A binder for kiwellin faced an awkward chemical problem at this site: the surface was built largely from loops, with acidic and basic side chains, exposed backbone and small hydrophobic patches mixed together. Any polar group buried against such a surface gives up water and needs a suitable partner in return.

The kiwellin target sequence: MISLPLPSHAISSCTGPCRDLNDCEGQLICINGKCDDDPDIGIRICPSPSPSHDCKQHGTLYCDGRRYPTYKCSPPVTSSTPAKLTNNDFSEGGDGGGPSSCDGKYHSNSERIVALSTGWFDNRSRCGRMIKITARNGRSVRAKVVDECDSMRGCDKEHAYQPPCKNNIVDGSDAVWNALGLDKDLGIVDVTWSLA

The starting binder, a helical miniprotein of 92 residues: QVSPAEHLDYLLSKVARNVVRFFEGIGHELPKALRQLRAFGRRHPALRAEIDALVDEIERAAARGDPRDVPDLLERLREARPRWLATLRAQQ

Folding the sequences together gives this model.
Amino acid sequence: MISLPLPSHAISSCTGPCRDLNDCEGQLICINGKCDDDPDIGIRICPSPSPSHDCKQHGTLYCDGRRYPTYKCSPPVTSSTPAKLTNNDFSEGGDGGGPSSCDGKYHSNSERIVALSTGWFDNRSRCGRMIKITARNGRSVRAKVVDECDSMRGCDKEHAYQPPCKNNIVDGSDAVWNALGLDKDLGIVDVTWSLA
Amino acid sequence: QVSPAEHLDYLLSKVARNVVRFFEGIGHELPKALRQLRAFGRRHPALRAEIDALVDEIERAAARGDPRDVPDLLERLREARPRWLATLRAQQ
């Protein structure tokens, strides 16, 4: 018999259910049955009580008979940031269009590299940074940020006629997909990521 | 989980862009985009026949290489989206 509560007791994140602080991840404590910030530590981990995200649509692009939202920002980066993993060809002539924004070069798809949505790219502050991507199958890969998935512009030659990128995209090379054991024929999957 | 509706929307947009890029001679990703859309059809049998027929027509247009086909292909992709989404919703 396991001496702790059953191993499947969910480790809850912000607002998740709890009976005591042991049900809550990290430094969260249990307040009124829900995991929340510990006021004695003075670190805010949980988002504000507002259900709406601060990241608002910036504008709209109209192309190919469709309207696409644009974004200057992305959802908050956390230790486990939800994202959609897509597949990009970083080589010359690939679906990414021009050379990578961080270094002005095309890259081999055998490199473990990504482009990030504009808000996560953060004006090149993440160029060269390593991120850890985790798929739902439990596999992880570390990849270098080399490019922006432009959430503000698109549907032009410079962007290979791609619509503006959504604000929650990690756009990975073949090597990233292969290392995660993912079927590239899916084209888009849920992942999480963090700074590595 | 990427919902079937979000998945289909992504794939149709990717195919449409790669049709344009292919006929402008600036890209080579149309076969990959079409393969992904066929794979979606295999996972969603109610749509498989229509998906395969549209992909076959795009492949034939690509083999002909006549950019005058592009507006009709894009219109067919645009028209398919709401119809196929309605089919997916009926499957839930």

Each design was made from the best binder so far, called the template, and compared with it. All structures and binding effects were computed predictions, not measurements.

## Design 1: positions 9 and 28

With aspartate 9 to alanine and histidine 28 to glutamine, predicted binding went down. In the binder's first helix, Asp9 had formed a salt bridge with target Arg66, whereas alanine found no steady partner. Loop residue 28 only grazed target Gly93 before and after. Giving up a contact without a replacement may explain the decline, although neither substitution was tested alone. The starting binder remained the template.

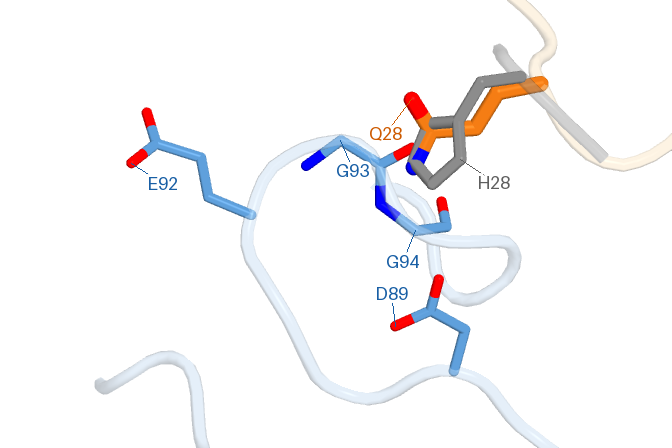
Histidine 28 to glutamine near target Asp89, Glu92, Gly93 and Gly94, with the old side chain gray, the new one orange and target residues blue. Throughout, dashed lines are the polar contacts of just the one model drawn; the text counts only contacts that most of the models share.

## Design 2: position 7

Consider histidine 7 to glutamine, which improved predicted binding. The histidine, in the first helix, had lain against target Leu186 and Ile188 and hydrogen-bonded to the Leu186 backbone. Glutamine kept only the Ile188 contact, so the benefit probably arose elsewhere: binder Lys32 gained a salt bridge with target Asp174, and binder Val20 settled against target Tyr161. This design became the template.

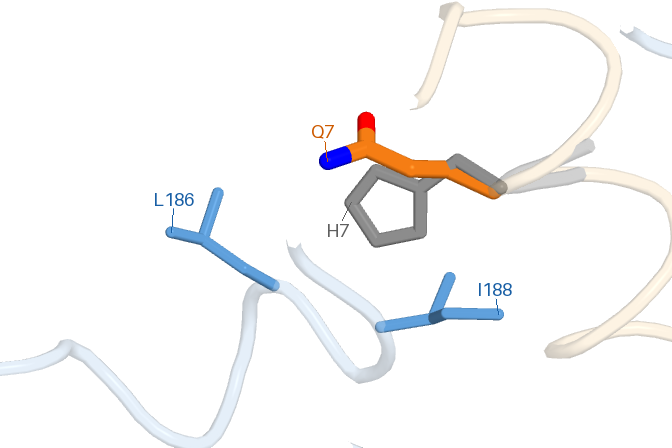
Histidine 7 to glutamine beside target Leu186 and Ile188, with the old binder superimposed on the new pose.

## Design 3: positions 3 and 7

Changing serine 3 to aspartate and glutamine 7 to serine had a neutral influence on modelled binding. Loop residue 3 had no steady partner in either form, and the short Ser7 only brushed target Leu186 and Ile188. Binder Arg35 regained packing against target Asp185, perhaps offsetting contacts lost at the binder's amino terminus. Neither substitution was kept.

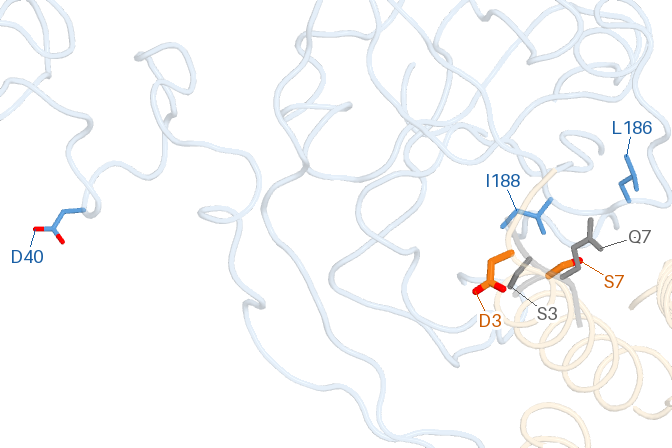
Glutamine 7 to serine and serine 3 to aspartate, with target Asp40, Leu186 and Ile188.

## Design 4: position 81

Predicted affinity for the arginine 81 to glutamine variant stayed about the same. Arg81, in the binder's fourth helix, had sat near the like charge of target Arg66. Glutamine removed that pairing, but binder Arg17 and Arg21 lost their packing against target Tyr161, which may have cancelled any relief. The template was unchanged.

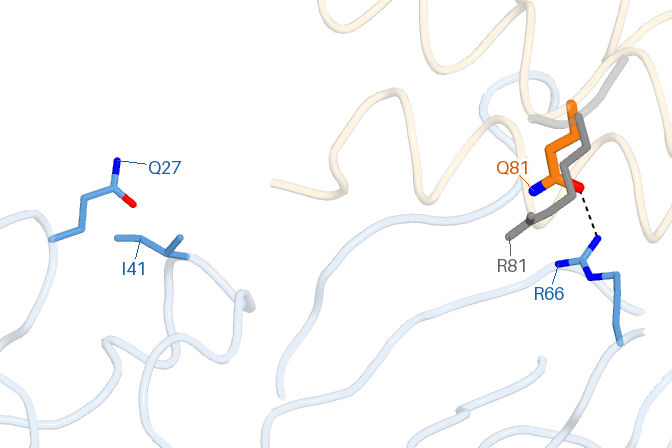
Arginine 81 to glutamine, with target Gln27, Ile41 and Arg66.

## Design 5: position 6

The glutamate 6 to arginine variant was set against the template, and its predicted binding was far inferior. Although close to target Asp40, this first-helix glutamate had formed salt bridges with target Lys84 and Lys166. The variant could not be placed reliably on the target, plausibly because a positive side chain now faced two lysines. Glutamate was retained.

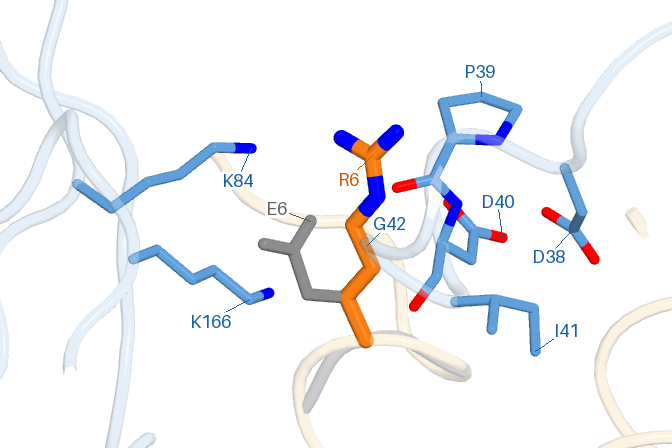
Glutamate 6 to arginine, overlaid on the earlier pose near target Asp40, Lys84 and Lys166.

## Design 6: positions 2 and 78

What happened with valine 2 to leucine and arginine 78 to lysine was that predicted binding fell sharply. Binder Val2 had nestled against target Lys84, Ile188, Val189 and Asp190, with a backbone hydrogen bond to the last, while Arg78 in the fourth helix scarcely reached the target. No dependable pose emerged. Leucine may have fitted the valine's niche poorly, but its effect was not isolated. Both substitutions were dropped.

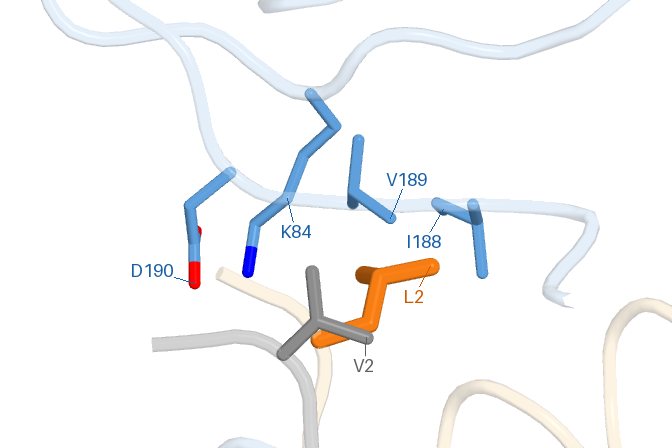
Valine 2 to leucine, overlaid on the earlier pose beside target Lys84, Ile188, Val189 and Asp190.

## Design 7: positions 26 and 32

Consider isoleucine 26 to valine with lysine 32 to arginine, which together improved computed binding. The smaller loop residue at 26 gave up contact with target Lys157. In the second helix, Arg32 kept the lysine's hydrogen bond to target Asn87 and salt bridge with target Asp174. Its broad guanidinium group may have served both partners better, though contacts gained by binder Gln7 and Arg35 could also have contributed. Both substitutions entered the template.

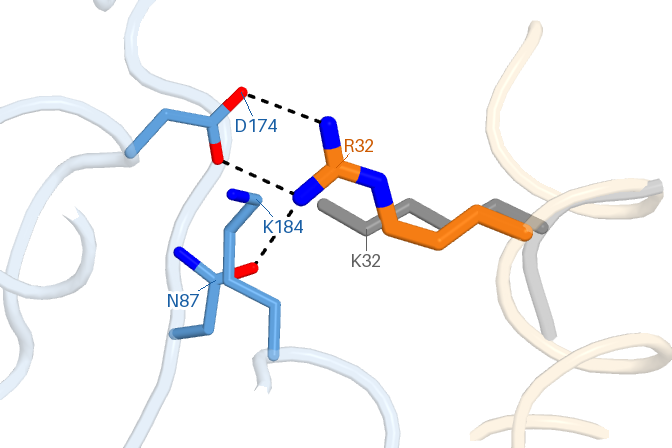
Lysine 32 to arginine, with target Asn87, Asp174 and Lys184.

## Design 8: positions 36 and 39

Glutamine 36 to glutamate and alanine 39 to lysine, within the binder's second helix, strongly disfavored predicted binding. Both original residues had rested against target Asp185, and Gln36 had hydrogen-bonded to the backbone of target Lys184. The variant had no trustworthy pose. Glutamate could have been repelled by the aspartate, or lysine could have crowded the space that alanine fitted. The template stood.

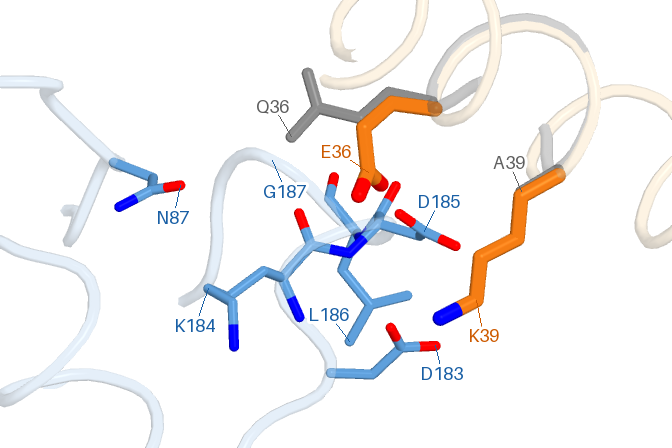
Glutamine 36 to glutamate and alanine 39 to lysine, overlaid on the earlier pose near target Lys184, Asp185 and Leu186.

## Design 9: positions 6 and 21

Predicted affinity for the variant with glutamate 6 to valine and arginine 21 to lysine went down steeply. Valine lost both salt bridges to target Lys84 and Lys166. Further along the first helix, residue 21 traded hydrogen bonds to the backbone of target Gly93 and Gly94 for one to that of Asp95. Read alongside design 5, this suggested a need for the acid at position 6, though the lysine may have shared the blame. Neither was kept.

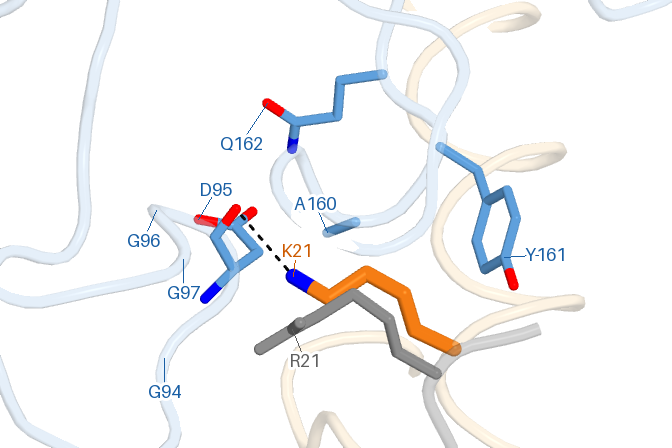
Arginine 21 to lysine, with target Gly94, Asp95, Ala160 and Tyr161.

## Design 10: position 24

Set against the template, the glutamate 24 to arginine variant was far inferior in modelled binding. The glutamate, in the first helix, had both touched and hydrogen-bonded to target Tyr161. Arginine kept the packing but lost the bond, and binder Arg17 and Val20 lost their hold on the same tyrosine. Another positive charge near binder Arg17 and Arg21 may have unsettled this patch. Glutamate stayed.

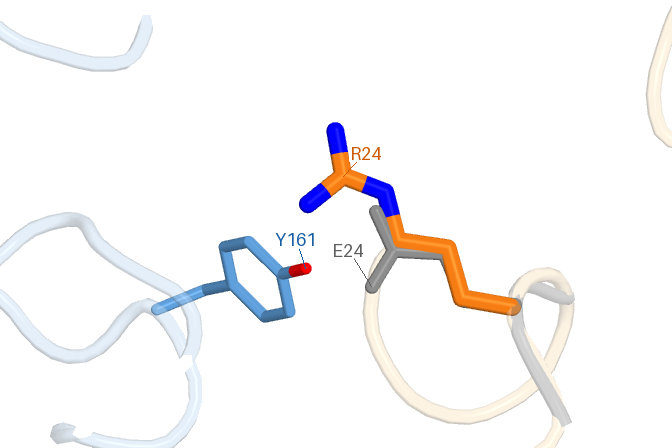
Glutamate 24 to arginine beside target Tyr161, with the old binder superimposed on the new pose.

## Design 11: positions 9 and 78

With aspartate 9 to leucine and arginine 78 to alanine, predicted binding went up. Residue 9 exchanged its salt bridge with target Arg66 for packing against target Gln27, while residue 78 remained peripheral. Binder Ser13 gained a hydrogen bond to target Gln162, and binder Lys14 and Arg17 bonded to the backbone of target Asn87 and His159, respectively. Unlike the alanine of design 1, leucine was apparently large enough to find a replacement contact, although the accompanying substitutions differed. This design became the template.

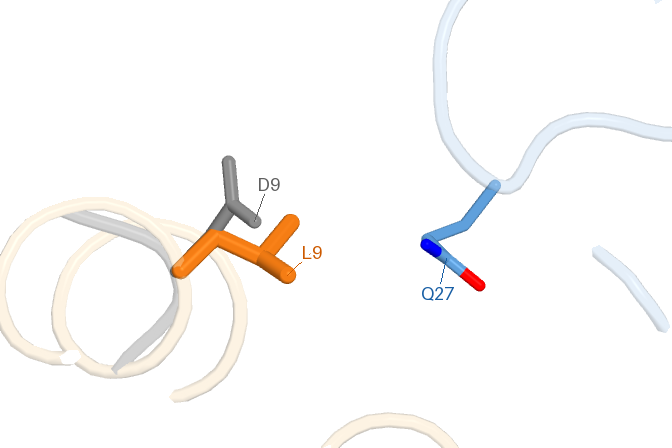
Aspartate 9 to leucine beside target Gln27, with the old binder superimposed on the new pose.

## Design 12: positions 32 and 89

Consider arginine 32 to lysine with arginine 89 to tyrosine, which greatly worsened predicted binding. Lys32 kept the same partners, but Tyr89 in the fourth helix lost the arginine's packing against target Ile41 and Gly42. The binder shifted, and the three hydrogen bonds gained in design 11 disappeared. Either substitution could have been responsible, and both were discarded.

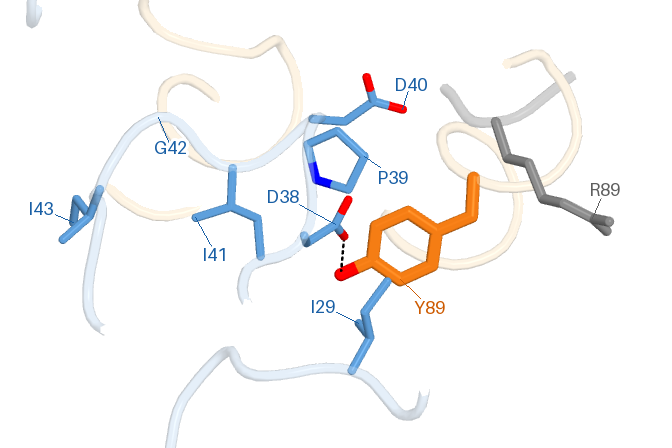
Arginine 89 to tyrosine, with target Asp40, Ile41, Gly42 and Ile43.

## Design 13: position 16

Alanine 16 to glycine, within the binder's first helix, had a neutral influence on computed binding. Both residues merely skimmed target Gln162, so the methyl group seemed to contribute little. Binder Arg17 lost its bond to the backbone of target His159 without evident cost. The template kept alanine.

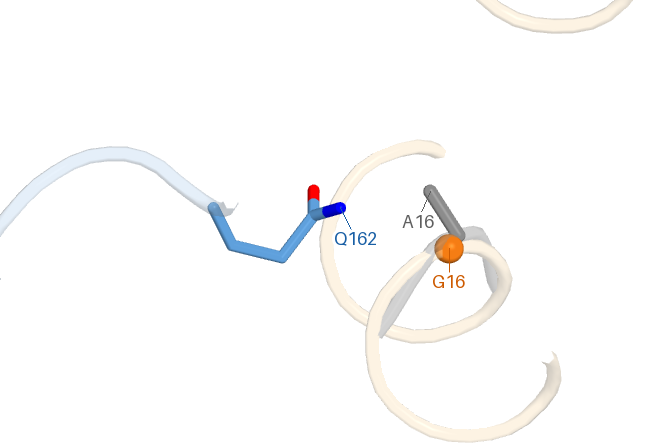
Alanine 16 to glycine beside target Gln162.

## Design 14: positions 21 and 28

Predicted affinity for the variant with arginine 21 to alanine and histidine 28 to isoleucine dropped a long way. Binder Arg21 had bonded to the backbone of target Gly94, and in this template His28 bonded to target Asp89 and the backbone of Glu92 and Gly93. Neither new side chain could form hydrogen bonds, though Ile28 made one through its backbone to target Gly94. The pose moved, probably reflecting a weaker grip on this polar loop. The template was retained.

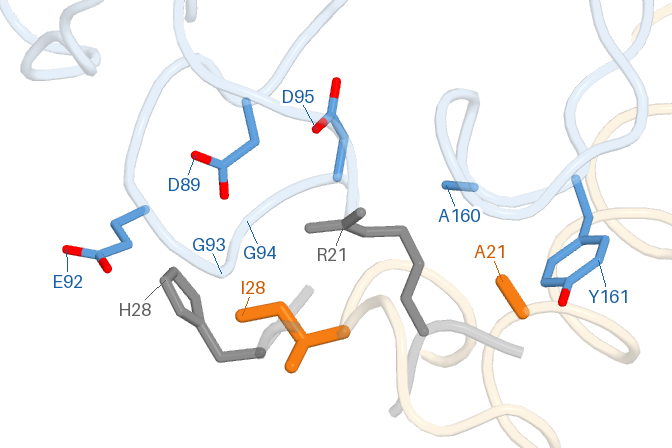
Histidine 28 to isoleucine and arginine 21 to alanine, with target Asp89, Glu92 to Asp95, Ala160 and Tyr161.

## Design 15: position 35

The arginine 35 to lysine variant was compared with the template, and its predicted binding proved far inferior. This second-helix residue still formed a salt bridge with target Asp185, so local contacts did not explain the loss. Further away, binder Ser13, Lys14 and Arg17 lost their hydrogen bonds, hinting that even a swap that preserved charge could alter how the first helix sat. Arginine was kept.

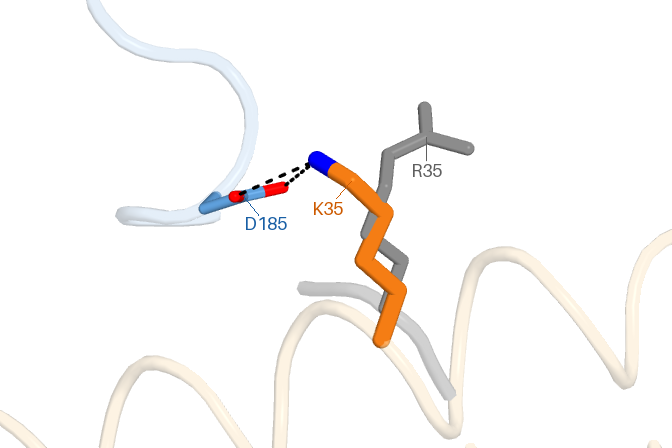
Arginine 35 to lysine beside target Asp185.

## Design 16: positions 17 and 81

What happened with arginine 17 to glutamine and arginine 81 to leucine was that predicted binding fell heavily. Binder Arg17 had bonded to the backbone of target His159 and lain along Ala160 and Gln162, while binder Arg81 by now formed a salt bridge with target Asp64. The variant's placement was uncertain. Design 4 might point to position 17 as the cause, but that salt bridge had been absent then, so either loss could have mattered. Neither substitution was adopted.

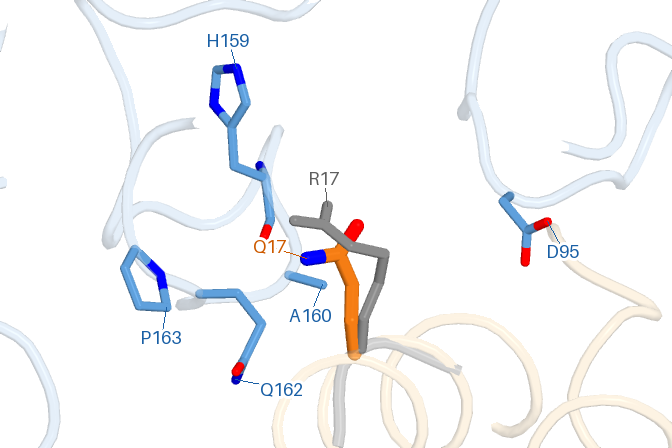
Arginine 17 to glutamine, overlaid on the earlier pose near target His159, Ala160 and Gln162.

## Design 17: positions 28 and 29

Consider histidine 28 to threonine with glutamate 29 to threonine, which left predicted binding much as it was. In the binder's loop, Thr28 kept hydrogen bonds to target Gly93 but lost those to Asp89 and Glu92. Thr29 removed a negative charge near target Asp89 and Asp95, and binder Lys14 gained a salt bridge with the latter. Gains and losses may have balanced, and the template stayed.

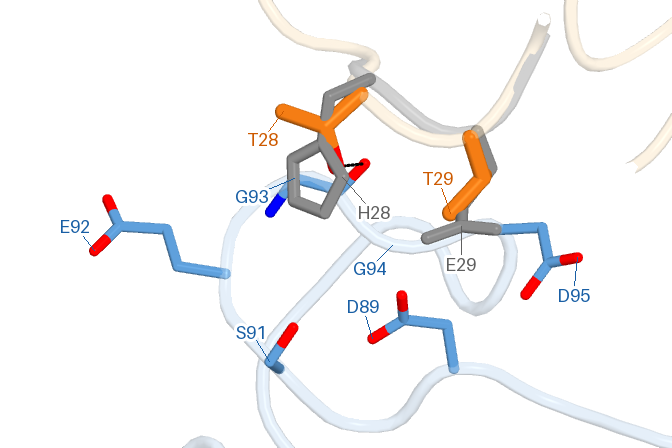
Histidine 28 to threonine and glutamate 29 to threonine, with target Asp89 and Ser91 to Asp95.

## The resulting binder

Design 11 was the best overall, with a confidently modelled interface and far better predicted binding than the start. It carried histidine 7 to glutamine, aspartate 9 to leucine, isoleucine 26 to valine, lysine 32 to arginine and arginine 78 to alanine.

Its sequence: QVSPAEQLLYLLSKVARNVVRFFEGVGHELPRALRQLRAFGRRHPALRAEIDALVDEIERAAARGDPRDVPDLLERLAEARPRWLATLRAQQ

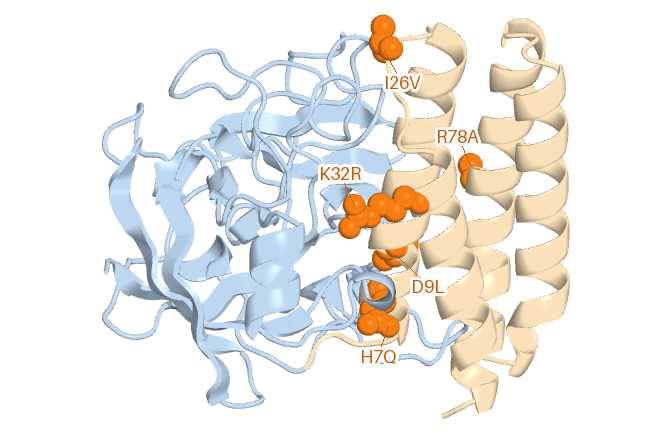
The whole final complex, with the target pale blue, the binder pale orange and side chains that differ from the start as orange spheres.

Along the binder's first helix, the predictions favored an acid at position 6 facing target Lys84 and Lys166, glutamine over histidine at 7, leucine at 9 against target Gln27, and glutamate at 24 near target Tyr161. Binder Val2 and Tyr10 covered the patch around target Ile188, though the tyrosine was never varied. The target's exposed loop backbone appeared best served by hydrogen-bonding side chains: arginines at 17 and 21, and histidine or perhaps threonine at 28. In the second helix, the favored set was arginine at 32 and 35, facing target Asp174 and Asp185, with a neutral amide at 36 and a small residue at 39.

The predictions argued most directly against reversing the charge at 6 or 24 and against treating lysine as equivalent to arginine at 35. Less certainly, because the substitutions came in pairs, they disfavored extra bulk at 2 or 39, an acid at 36, nonpolar residues at 21 and 28, and tyrosine in place of arginine at 89.